# Reading an antibody interface on a PqqD family protein

The binder covers a surface of helices and loops on a PqqD family protein from Hyphomicrobiaceae. The helices place leucine and phenylalanine side chains among charged ones, while the loops offer small residues, an arginine and exposed backbone. Every structure and every verdict on binding here comes from computation rather than experiment.

Target sequence: MLHRTVPRQAFGFFTEEMDGESVLFRLGRPKAIHLNETAALIWKLSDGTRSVQDLIDFLKAEYPDAQSDVEVDVERAVADLMRVGALLSTEAKSATP

Starting antibody Fv: VH: DVQLQESGPSLVKPSQTLSLTCSVTGDSIENHKWSWIRKFPGNRLEYMGFVNYNGDTYYNPSLKSRISITRDTSKNQYYLDLNSVTTEDTATYYCANVPGTYWGQGTLVTVSA VL: DIVLTQSPATLSVTPGNSVSLSCRASQSIIKFLHWYQQKSHESPRLLIKYATKSVSGIPSRFSGSGSGTDFTLSINSVETEDFGMYFCQQSYSGNRTFGGGTKLEIK

Modelled complex:
């Protein structure tokens, strides 16, 4: 279930601010990904300690008048970032160091 | 109705491993994230760490070399192991879900020679 | 580590009056701030999450406000059952931390 997924930034991606908006780059690739404010915040907060549900709960508290929109927007942003490989799931990574 | 109960020794000697069990009833432990929190003498709280839905763990950096949080879904229990304890580890230990809507009653562990 | 500073350390109040408890973070934590109550000989109880969000089963006289570095827990018309310790806790950084607490006591 996506809500229990714990996203984490993949190695080799970084952001730049361009014209007041965030743009996500991958090393060695020409295509950049535009991030709106919500997507940029989701990417910043995806540090491997927060589930998708945690992100939804936080943003619902931040935007109380748009609760159903927040959930859909978070789900879409996480799914899109995972599709391009910018966010990874931290599934089954509790193995011995 | 979710309920948590800590169990384990009340007295541990310095250099030993403190091992505690949290027994959970009323829901499967797979449905929550689970933490250990301790309260020192003087009412100071410390967040020790937690285990995510899939078994991934996060540990307080001050404890990272000594702490292990594990779970057994077949017993509906999760565990704290704290290695190499000193008298400074004397505290009341709590198990709790994340975000802390369910708590155990706490267990006092004294570390003394 | 993000340091949370709670003030005052002790707050004496007559039941029926309203109070405000302060929590200040050493850096912005947005709204990743949670409030807990701990009465004598009891486990902590979550009152407010994400600075302002109510928790099911918590009396409406408890409310939270603030964002960034400055946060407030408000108790409207304090009842005798409200006396005890109050802690803030942040979840912005991976290393979650608690404030030092405020003791709410009867005047």
């Amino acid at each position: 279930m996506l809500h229990r997924t714990v996203p984490r930034q993949a190695f080799g991606f970084f952001t730049e601010e361009m014209d007041g908006e965030s743009v996500l780059f991958r090393l060695g690739r020409p295509k950049a990904i535009h991030l709106n404010e919500t997507a940029a915040l989701i990417w910043k907060l995806s540090d491997g300690t927060r589930s998708v549900q945690d992100l939804i709960d936080f943003l619902k508290a931040e935007y109380p008048d748009a609760q159903s929109d927040v959930e859909v927007d978070v789900e879409r942003a996480v799914a899109d970032l995972m599709r391009v490989g910018a966010l990874l799931s931290t599934e089954a990574k509790s193995a011995t160091p | 109705d979710v309920q948590l109960q800590e169990s384990g020794p009340s007295l541990v000697k310095p250099s030993q491993t403190l091992s505690l069990t949290c027994s959970v009833t009323g829901d499967s432990i797979e449905n929550h994230k689970w933490s250990w929190i301790r309260k020192f003498p003087g009412n100071r709280l410390e967040y020790m760490g937690f285990v995510n839905y899939n078994g991934d763990t996060y540990y307080n950096p001050s404890l990272k070399s000594r702490i292990s949080i594990t779970r057994d879904t077949s017993k509906n229990q999760y565990y704290l192991d704290l290695n190499s304890v000193t008298t400074e580890d004397t505290a009341t230990y709590y198990c709790a879900n994340v975000p802390g809507t369910y708590w155990g009653q706490g267990t006092l562990v004294t570390v003394s020679a | 580590d993000i340091v949370l500073t709670q003030s005052p350390a002790t707050l004496s109040v007559t039941p029926g009056n309203s109070v405000s408890l302060s929590c200040r973070a050493s850096q912005s934590i947005i709204k990743f701030l949670h409030w807990y109550q701990q009465k004598s000989h009891e486990s902590p109880r979550l009152l407010i999450k994400y600075a302002t969000k109510s928790v099911s089963g918590i009396p409406s006289r408890f409310s939270g406000s603030g964002s960034g570095t400055d946060f407030t827990l408000s108790i409207n018309s304090v009842e005798t059952e409200d006396f005890g310790m109050y802690f803030c806790q942040q979840s912005y950084s991976g290393n979650r931390t608690f404030g030092g607490g405020t003791k709410l006591e009867i005047k």

Binder residues are marked HC (heavy chain) or LC (light chain), and unmarked residues belong to the target. Numbering runs sequentially along each chain, not by an antibody scheme. Each step modifies the baseline, the best design so far.

## Step 1

Problem: Which way does predicted affinity move with HC Y53F/LC F32M?

Solution: Sharply downward. In the baseline, HC Y53 in CDR-H2 rests against R4 and S51, and LC F32 in CDR-L1 against L45, R50 and F58. The substitutions remove a hydroxyl and an aromatic ring, respectively. The variant cannot be placed reliably, leaving the cause open, and the baseline stands.

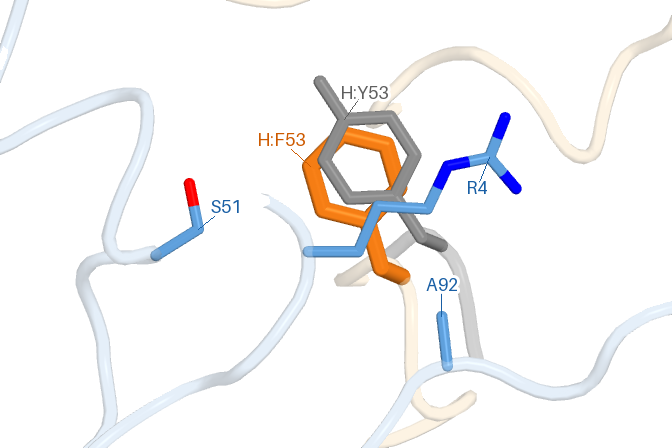
HC Y53F near target R4, S51 and A92, with the old side chain gray, the new one orange and target residues blue. Only one of the repeated predictions is pictured each time, with dashes for its possible hydrogen bonds; some don't hold up in repeat predictions, and the text doesn't count them.

## Step 2

Problem: For predicted binding, is HC N31H/LC T52Y an improvement or a regression?

Solution: A large regression, so neither is kept. HC N31 in CDR-H1 hydrogen-bonds to R4, while LC T52 in CDR-L2 only grazes A61. Either larger side chain might fit poorly, but there is no dependable model of the variant complex to check.

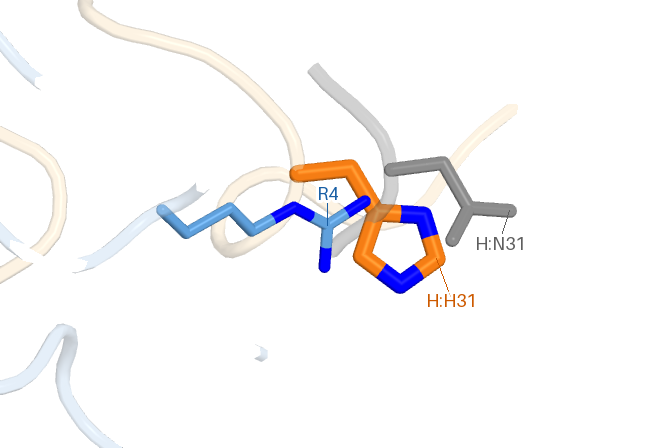
HC N31H beside target R4.

## Step 3

Problem: Does HC F50L/LC S91A leave predicted binding intact?

Solution: No, it impairs it severely. HC F50 in CDR-H2 just brushes T49, and LC S91 in CDR-L3 hydrogen-bonds to R50 through its backbone, as alanine also could. These contacts do not explain the loss, and the variant's placement is uncertain. Both substitutions are dropped.

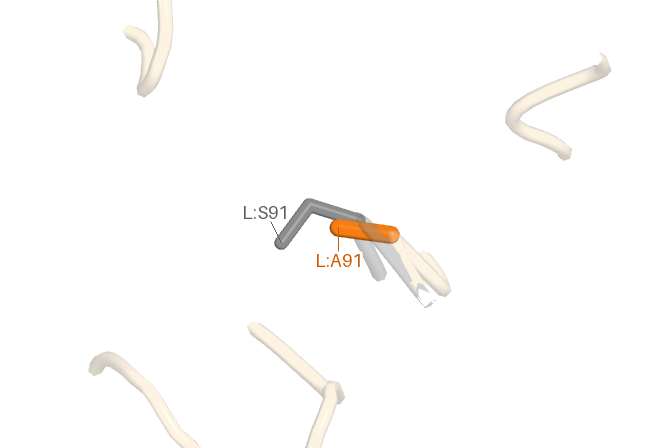
LC S91A, with no target residue close enough to draw.

## Step 4

Problem: True or false: with LC K53H/R96H, predicted binding falls below the baseline's.

Solution: False; it is predicted to bind better. In CDR-L2, LC K53 skims D57 and A61, whereas histidine settles against A61. In CDR-L3, LC R96 grazes T49, and its replacement makes no lasting contact. Closer packing or less positive charge near R50 may help, though the pair does not separate them. Both enter the baseline.

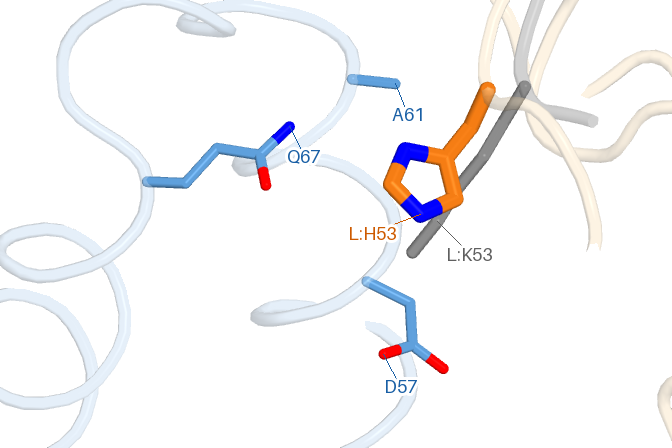
LC K53H near target D57, A61 and Q67.

## Step 5

Problem: Where does HC D56Y/LC Y50T take the modelled affinity?

Solution: Nowhere much, so the baseline stays. The new CDR-H2 tyrosine lies against T90, which aspartate scarcely reaches. In CDR-L2, threonine gives up the packing of LC Y50 against D57 and F58. The binder shifts, exchanging other contacts too, and gains may offset losses.

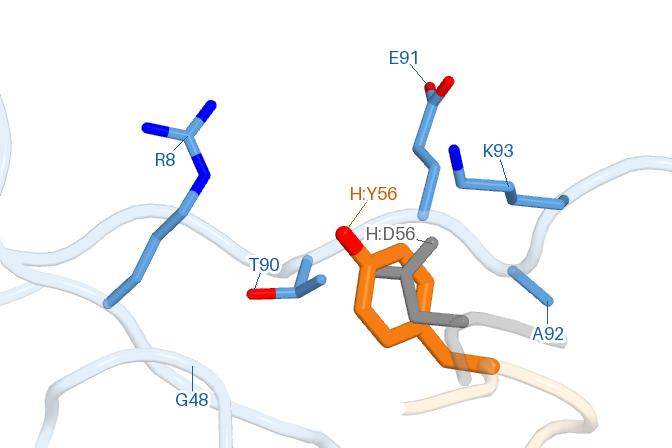
HC D56Y near target R8, G48 and T90 through K93.

## Step 6

Problem: Is HC Y53E/T57A a predicted improvement or a regression in binding?

Solution: An improvement, and both are carried forward. HC Y53 contacts R4, V6 and S51, while glutamate keeps only the R4 packing and sits near the like-charged D54. HC position 57 has no lasting contact before or after.

The binder shifts: HC E30 and HC N54 gain hydrogen bonds to R4 as HC N31 loses its own, and LC I30 moves from F58 to K44. An acid may suit the surroundings of R4, but neither substitution is tested alone.

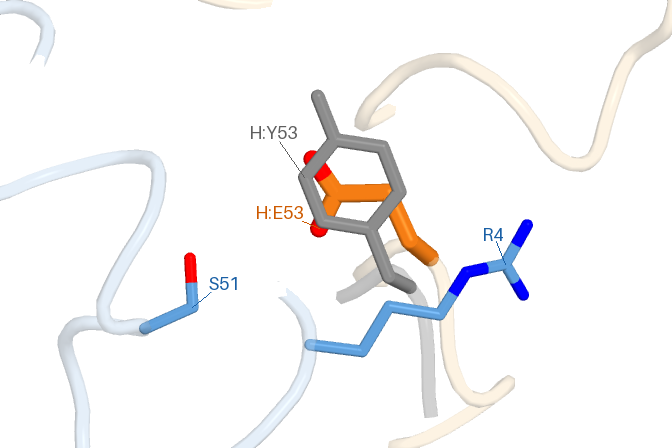
HC Y53E near target R4 and S51, with the old binder laid onto the new pose.

## Step 7

Problem: Does computed binding survive HC A57Q/LC F32W?

Solution: Yes, essentially untouched. Tryptophan covers L45, R50 and F58 as phenylalanine does, suggesting that this patch accepts a larger ring. Glutamine adds only glancing contact with S94 and A95. With no clear gain, the baseline is unchanged.

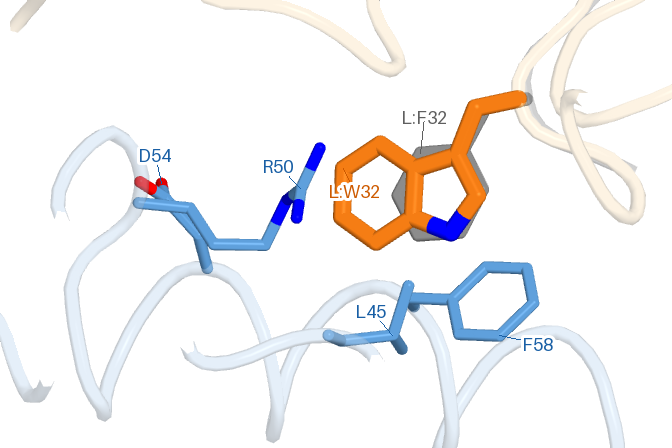
LC F32W among target L45, R50, D54 and F58.

## Step 8

Problem: True or false: LC Y92P is expected to weaken binding.

Solution: True, and greatly. LC Y92 in CDR-L3 leans on L45 and hydrogen-bonds to R50 through its backbone. Proline removes the aromatic ring and restricts the backbone, plausibly disturbing both contacts, although no trustworthy pose emerges. Tyrosine stays.

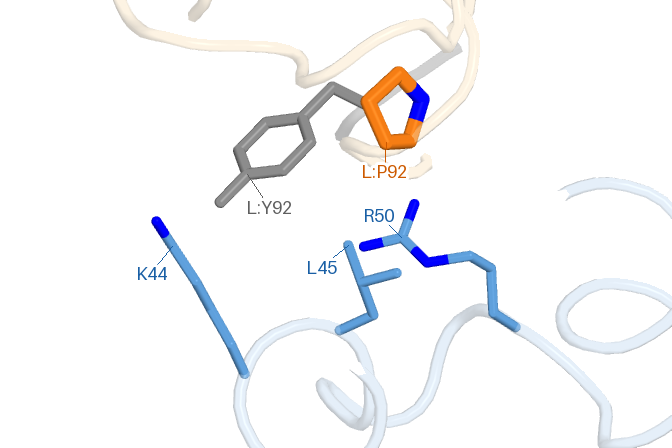
LC Y92P near target K44, L45 and R50, with the variant laid onto the earlier design's pose.

## Step 9

Problem: In which direction does LC H53P/Y92E move predicted affinity?

Solution: Downward, so the pair is discarded. Proline preserves the contact with A61. Glutamate keeps the backbone bond to R50 but loses the packing against L45, which a charged group probably suits poorly. The binder also shifts and rearranges its HC hydrogen bonds, so the cause is uncertain.

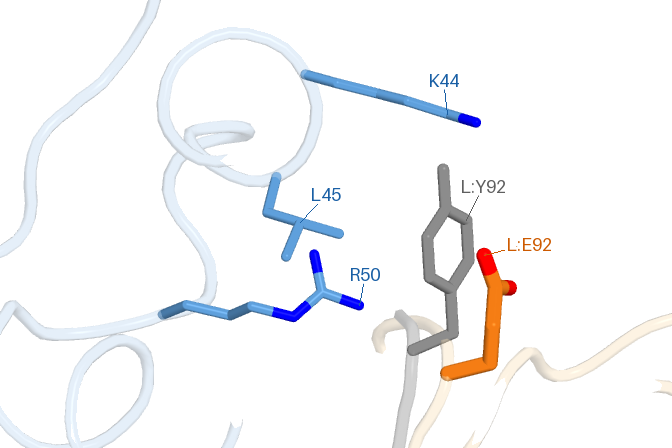
LC Y92E near target K44, L45 and R50.

## Step 10

Problem: Is LC I30E/F32Y an advance or a setback for modelled binding?

Solution: A large setback, and the baseline holds. In CDR-L1, LC I30 touches K44 and LC F32 covers L45, R50 and F58. Both substitutions add polarity to packing side chains, which may be costly, but the variant has no reliable pose to inspect.

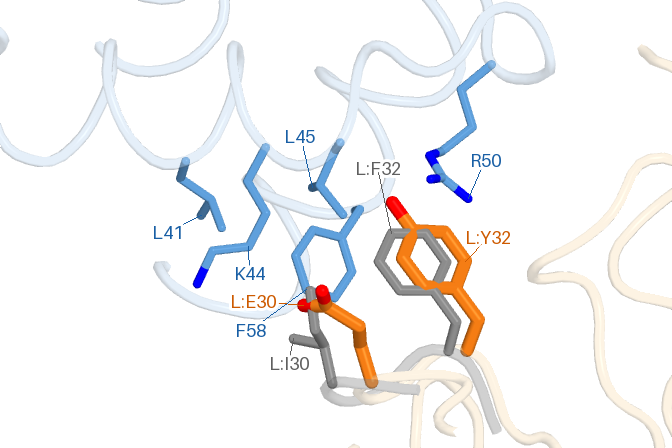
LC I30E/F32Y near target L41, K44, L45, R50 and F58.

## Step 11

Problem: Does HC Y58N leave predicted binding intact?

Solution: Yes, and it improves it. HC Y58 in CDR-H2 sits against T49 and hydrogen-bonds to the G48 backbone. Asparagine keeps only the T49 contact, but HC K33 now bonds to the T49 backbone, HC N31 bonds to R4, and HC N52 meets V6.

The smaller side chain may let its neighbours settle, outweighing the lost contacts of HC N54 with R4 and LC I30 with K44. It joins the baseline.

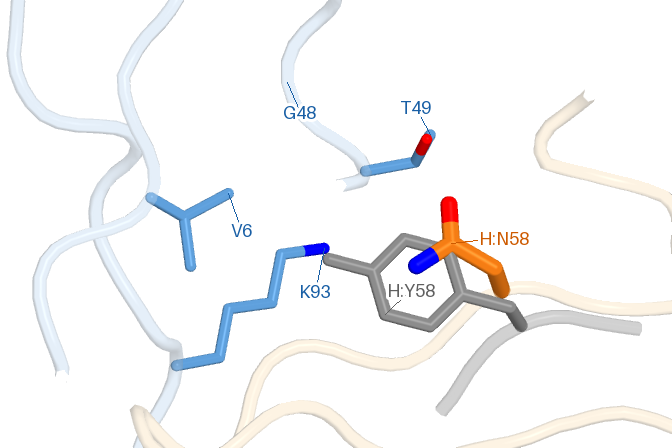
HC Y58N near target V6, G48, T49 and K93.

## Step 12

Problem: True or false: with HC E30I/H32Y, computed binding no longer matches the baseline's.

Solution: False; it is predicted to bind about as well. In CDR-H1, isoleucine loses the salt bridge from HC E30 to R4 but retains the packing and backbone hydrogen bond, suggesting the charge is dispensable. Neither residue at HC position 32 steadily touches the target. The baseline remains.

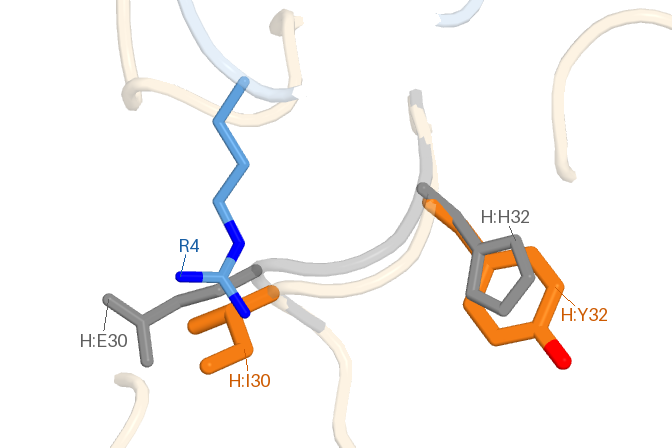
HC E30I/H32Y with target R4.

## Step 13

Problem: Which way does expected affinity go with LC Y92F/H96R?

Solution: Steeply downward. Phenylalanine keeps tyrosine's contacts with L45 and R50, while the restored arginine puts positive charge near R50. HC K33 and HC N52 lose their bonds to the T49 backbone. Repulsion would fit step 4, though the missing hydroxyl may also matter. Neither is retained.

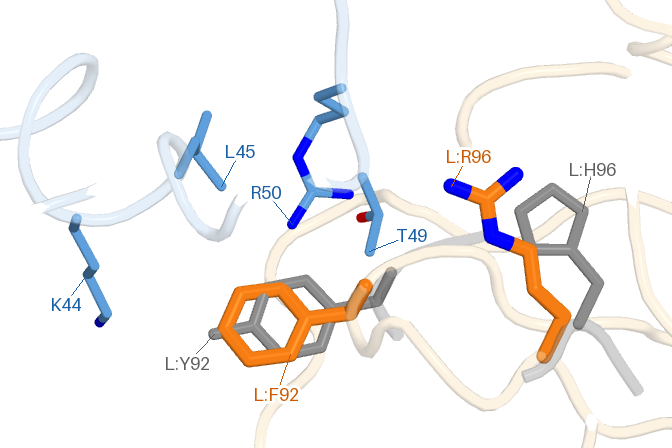
LC Y92F/H96R near target K44, L45, T49 and R50.

## Step 14

Problem: For computed binding, is HC N52Q/N54I an improvement or a regression?

Solution: A regression, so both CDR-H2 asparagines stay. Glutamine hydrogen-bonds to the backbone of G48 instead of T49, and isoleucine replaces a bond to the T90 backbone with packing. Contacts with R4, D57 and E62 are lost elsewhere. Short polar side chains may match these target loops better.

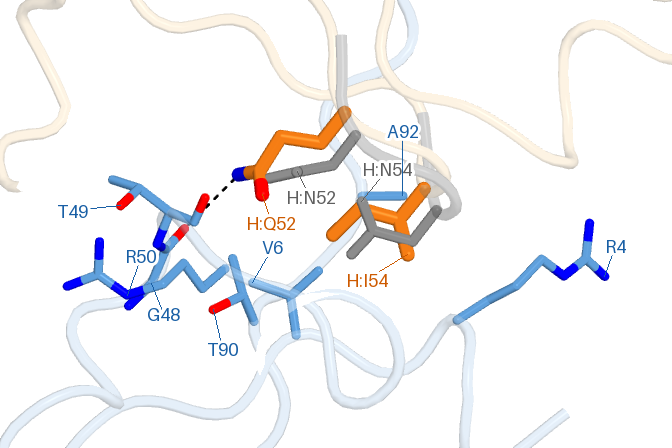
HC N52Q/N54I near target V6, G48, T49, T90 and A92.

## Step 15

Problem: Is modelled binding preserved with HC G55K/LC Y92W?

Solution: No, it is badly impaired. Tryptophan retains the L45 and R50 contacts, and lysine in CDR-H2 brushes S94 where glycine brushes A92 and K93. Elsewhere, HC N52 loses its T49 bond and LC Y50 leaves D57 and A61. Extra bulk or lost glycine flexibility could be responsible. The baseline stands.

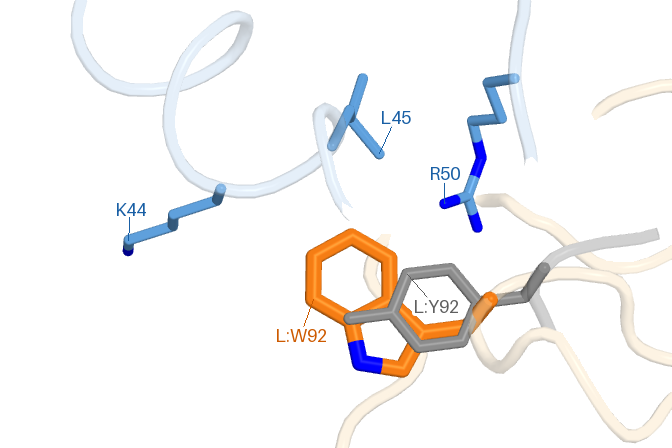
LC Y92W near target K44, L45 and R50.

## Step 16

Problem: True or false: LC F32Y on its own lowers predicted affinity.

Solution: True, it is predicted to bind less well. The ring still meets L45, R50 and F58, and HC D56 even gains contacts, so the contacts offer no clear explanation. The hydroxyl may be costly to bury. The larger loss in step 10 hints that LC I30E also hurts, although that baseline differs. Phenylalanine stays.

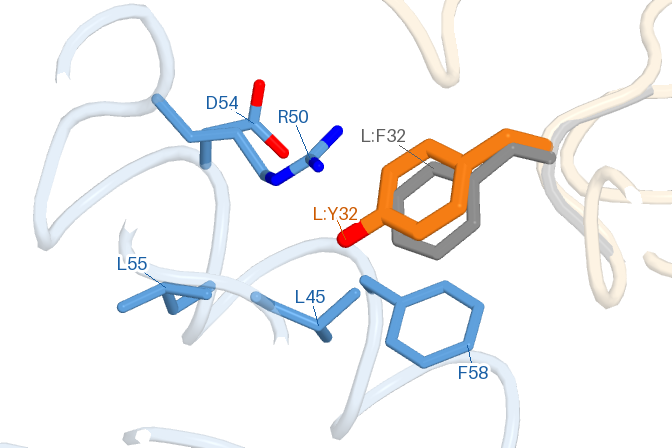
LC F32Y among target L45, R50, D54, L55 and F58.

## Step 17

Problem: Where does predicted affinity move with HC D56Y/LC S91P?

Solution: Downward, and neither is adopted. Tyrosine adds a hydrogen bond to the A92 backbone, and proline keeps serine's backbone bond to R50. However, HC K33 and HC N52 both release the T49 backbone. Since HC D56Y appears in a neutral pair in step 5, proline is the likelier cause, though it is not isolated.

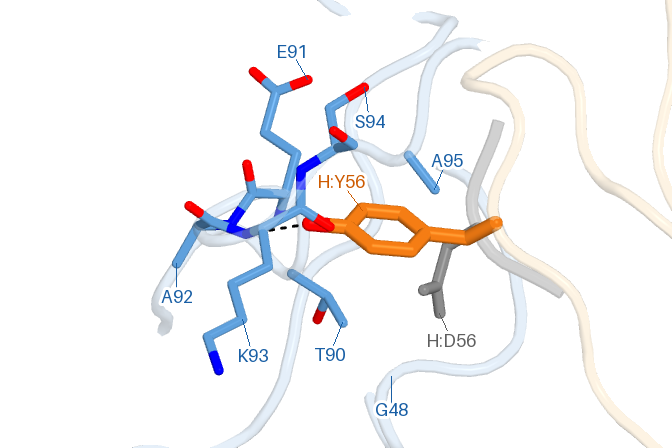
HC D56Y near target G48 and T90 through A95.

## What the target wants

The best design is the baseline from step 11, carrying HC Y53E/T57A/Y58N and LC K53H/R96H. It is predicted to bind far better than the start, and its interface is modelled with confidence.

Final sequence: VH: DVQLQESGPSLVKPSQTLSLTCSVTGDSIENHKWSWIRKFPGNRLEYMGFVNENGDANYNPSLKSRISITRDTSKNQYYLDLNSVTTEDTATYYCANVPGTYWGQGTLVTVSA VL: DIVLTQSPATLSVTPGNSVSLSCRASQSIIKFLHWYQQKSHESPRLLIKYATHSVSGIPSRFSGSGSGTDFTLSINSVETEDFGMYFCQQSYSGNHTFGGGTKLEIK

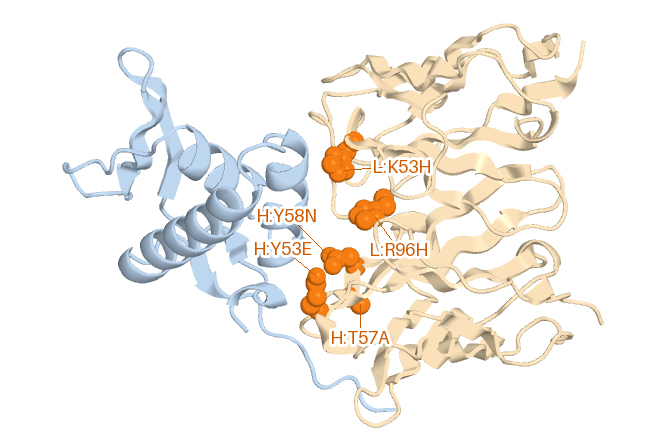
The whole final complex, with the target pale blue, the binder pale orange and side chains that differ from the start as orange spheres.

Over the patch formed by L45, R50 and F58, the predictions favor aromatic side chains: phenylalanine, or possibly tryptophan, at LC position 32, and tyrosine at LC position 92. The backbones of LC S91 and LC Y92 hold R50. Nearby, LC Y50 and LC H53 lay rings against A61, and LC K31 pairs its positive charge with E62.

Along the target's loops, they favor short polar side chains, with asparagine at HC positions 52, 54 and 58. HC K33 forms a salt bridge with D54 and joins HC N52 in bonding to the T49 backbone, a hold that several poorer variants loosen. HC E30, HC N31 and HC E53 surround R4, where packing and hydrogen bonds seem to matter more than the salt bridge.

The predictions argue directly against LC F32Y and LC Y92P. More tentatively, because the evidence comes from paired substitutions, they discourage arginine at LC position 96, other replacements for LC Y92, changes to LC S91, and bulkier residues at HC positions 52, 54 and 55.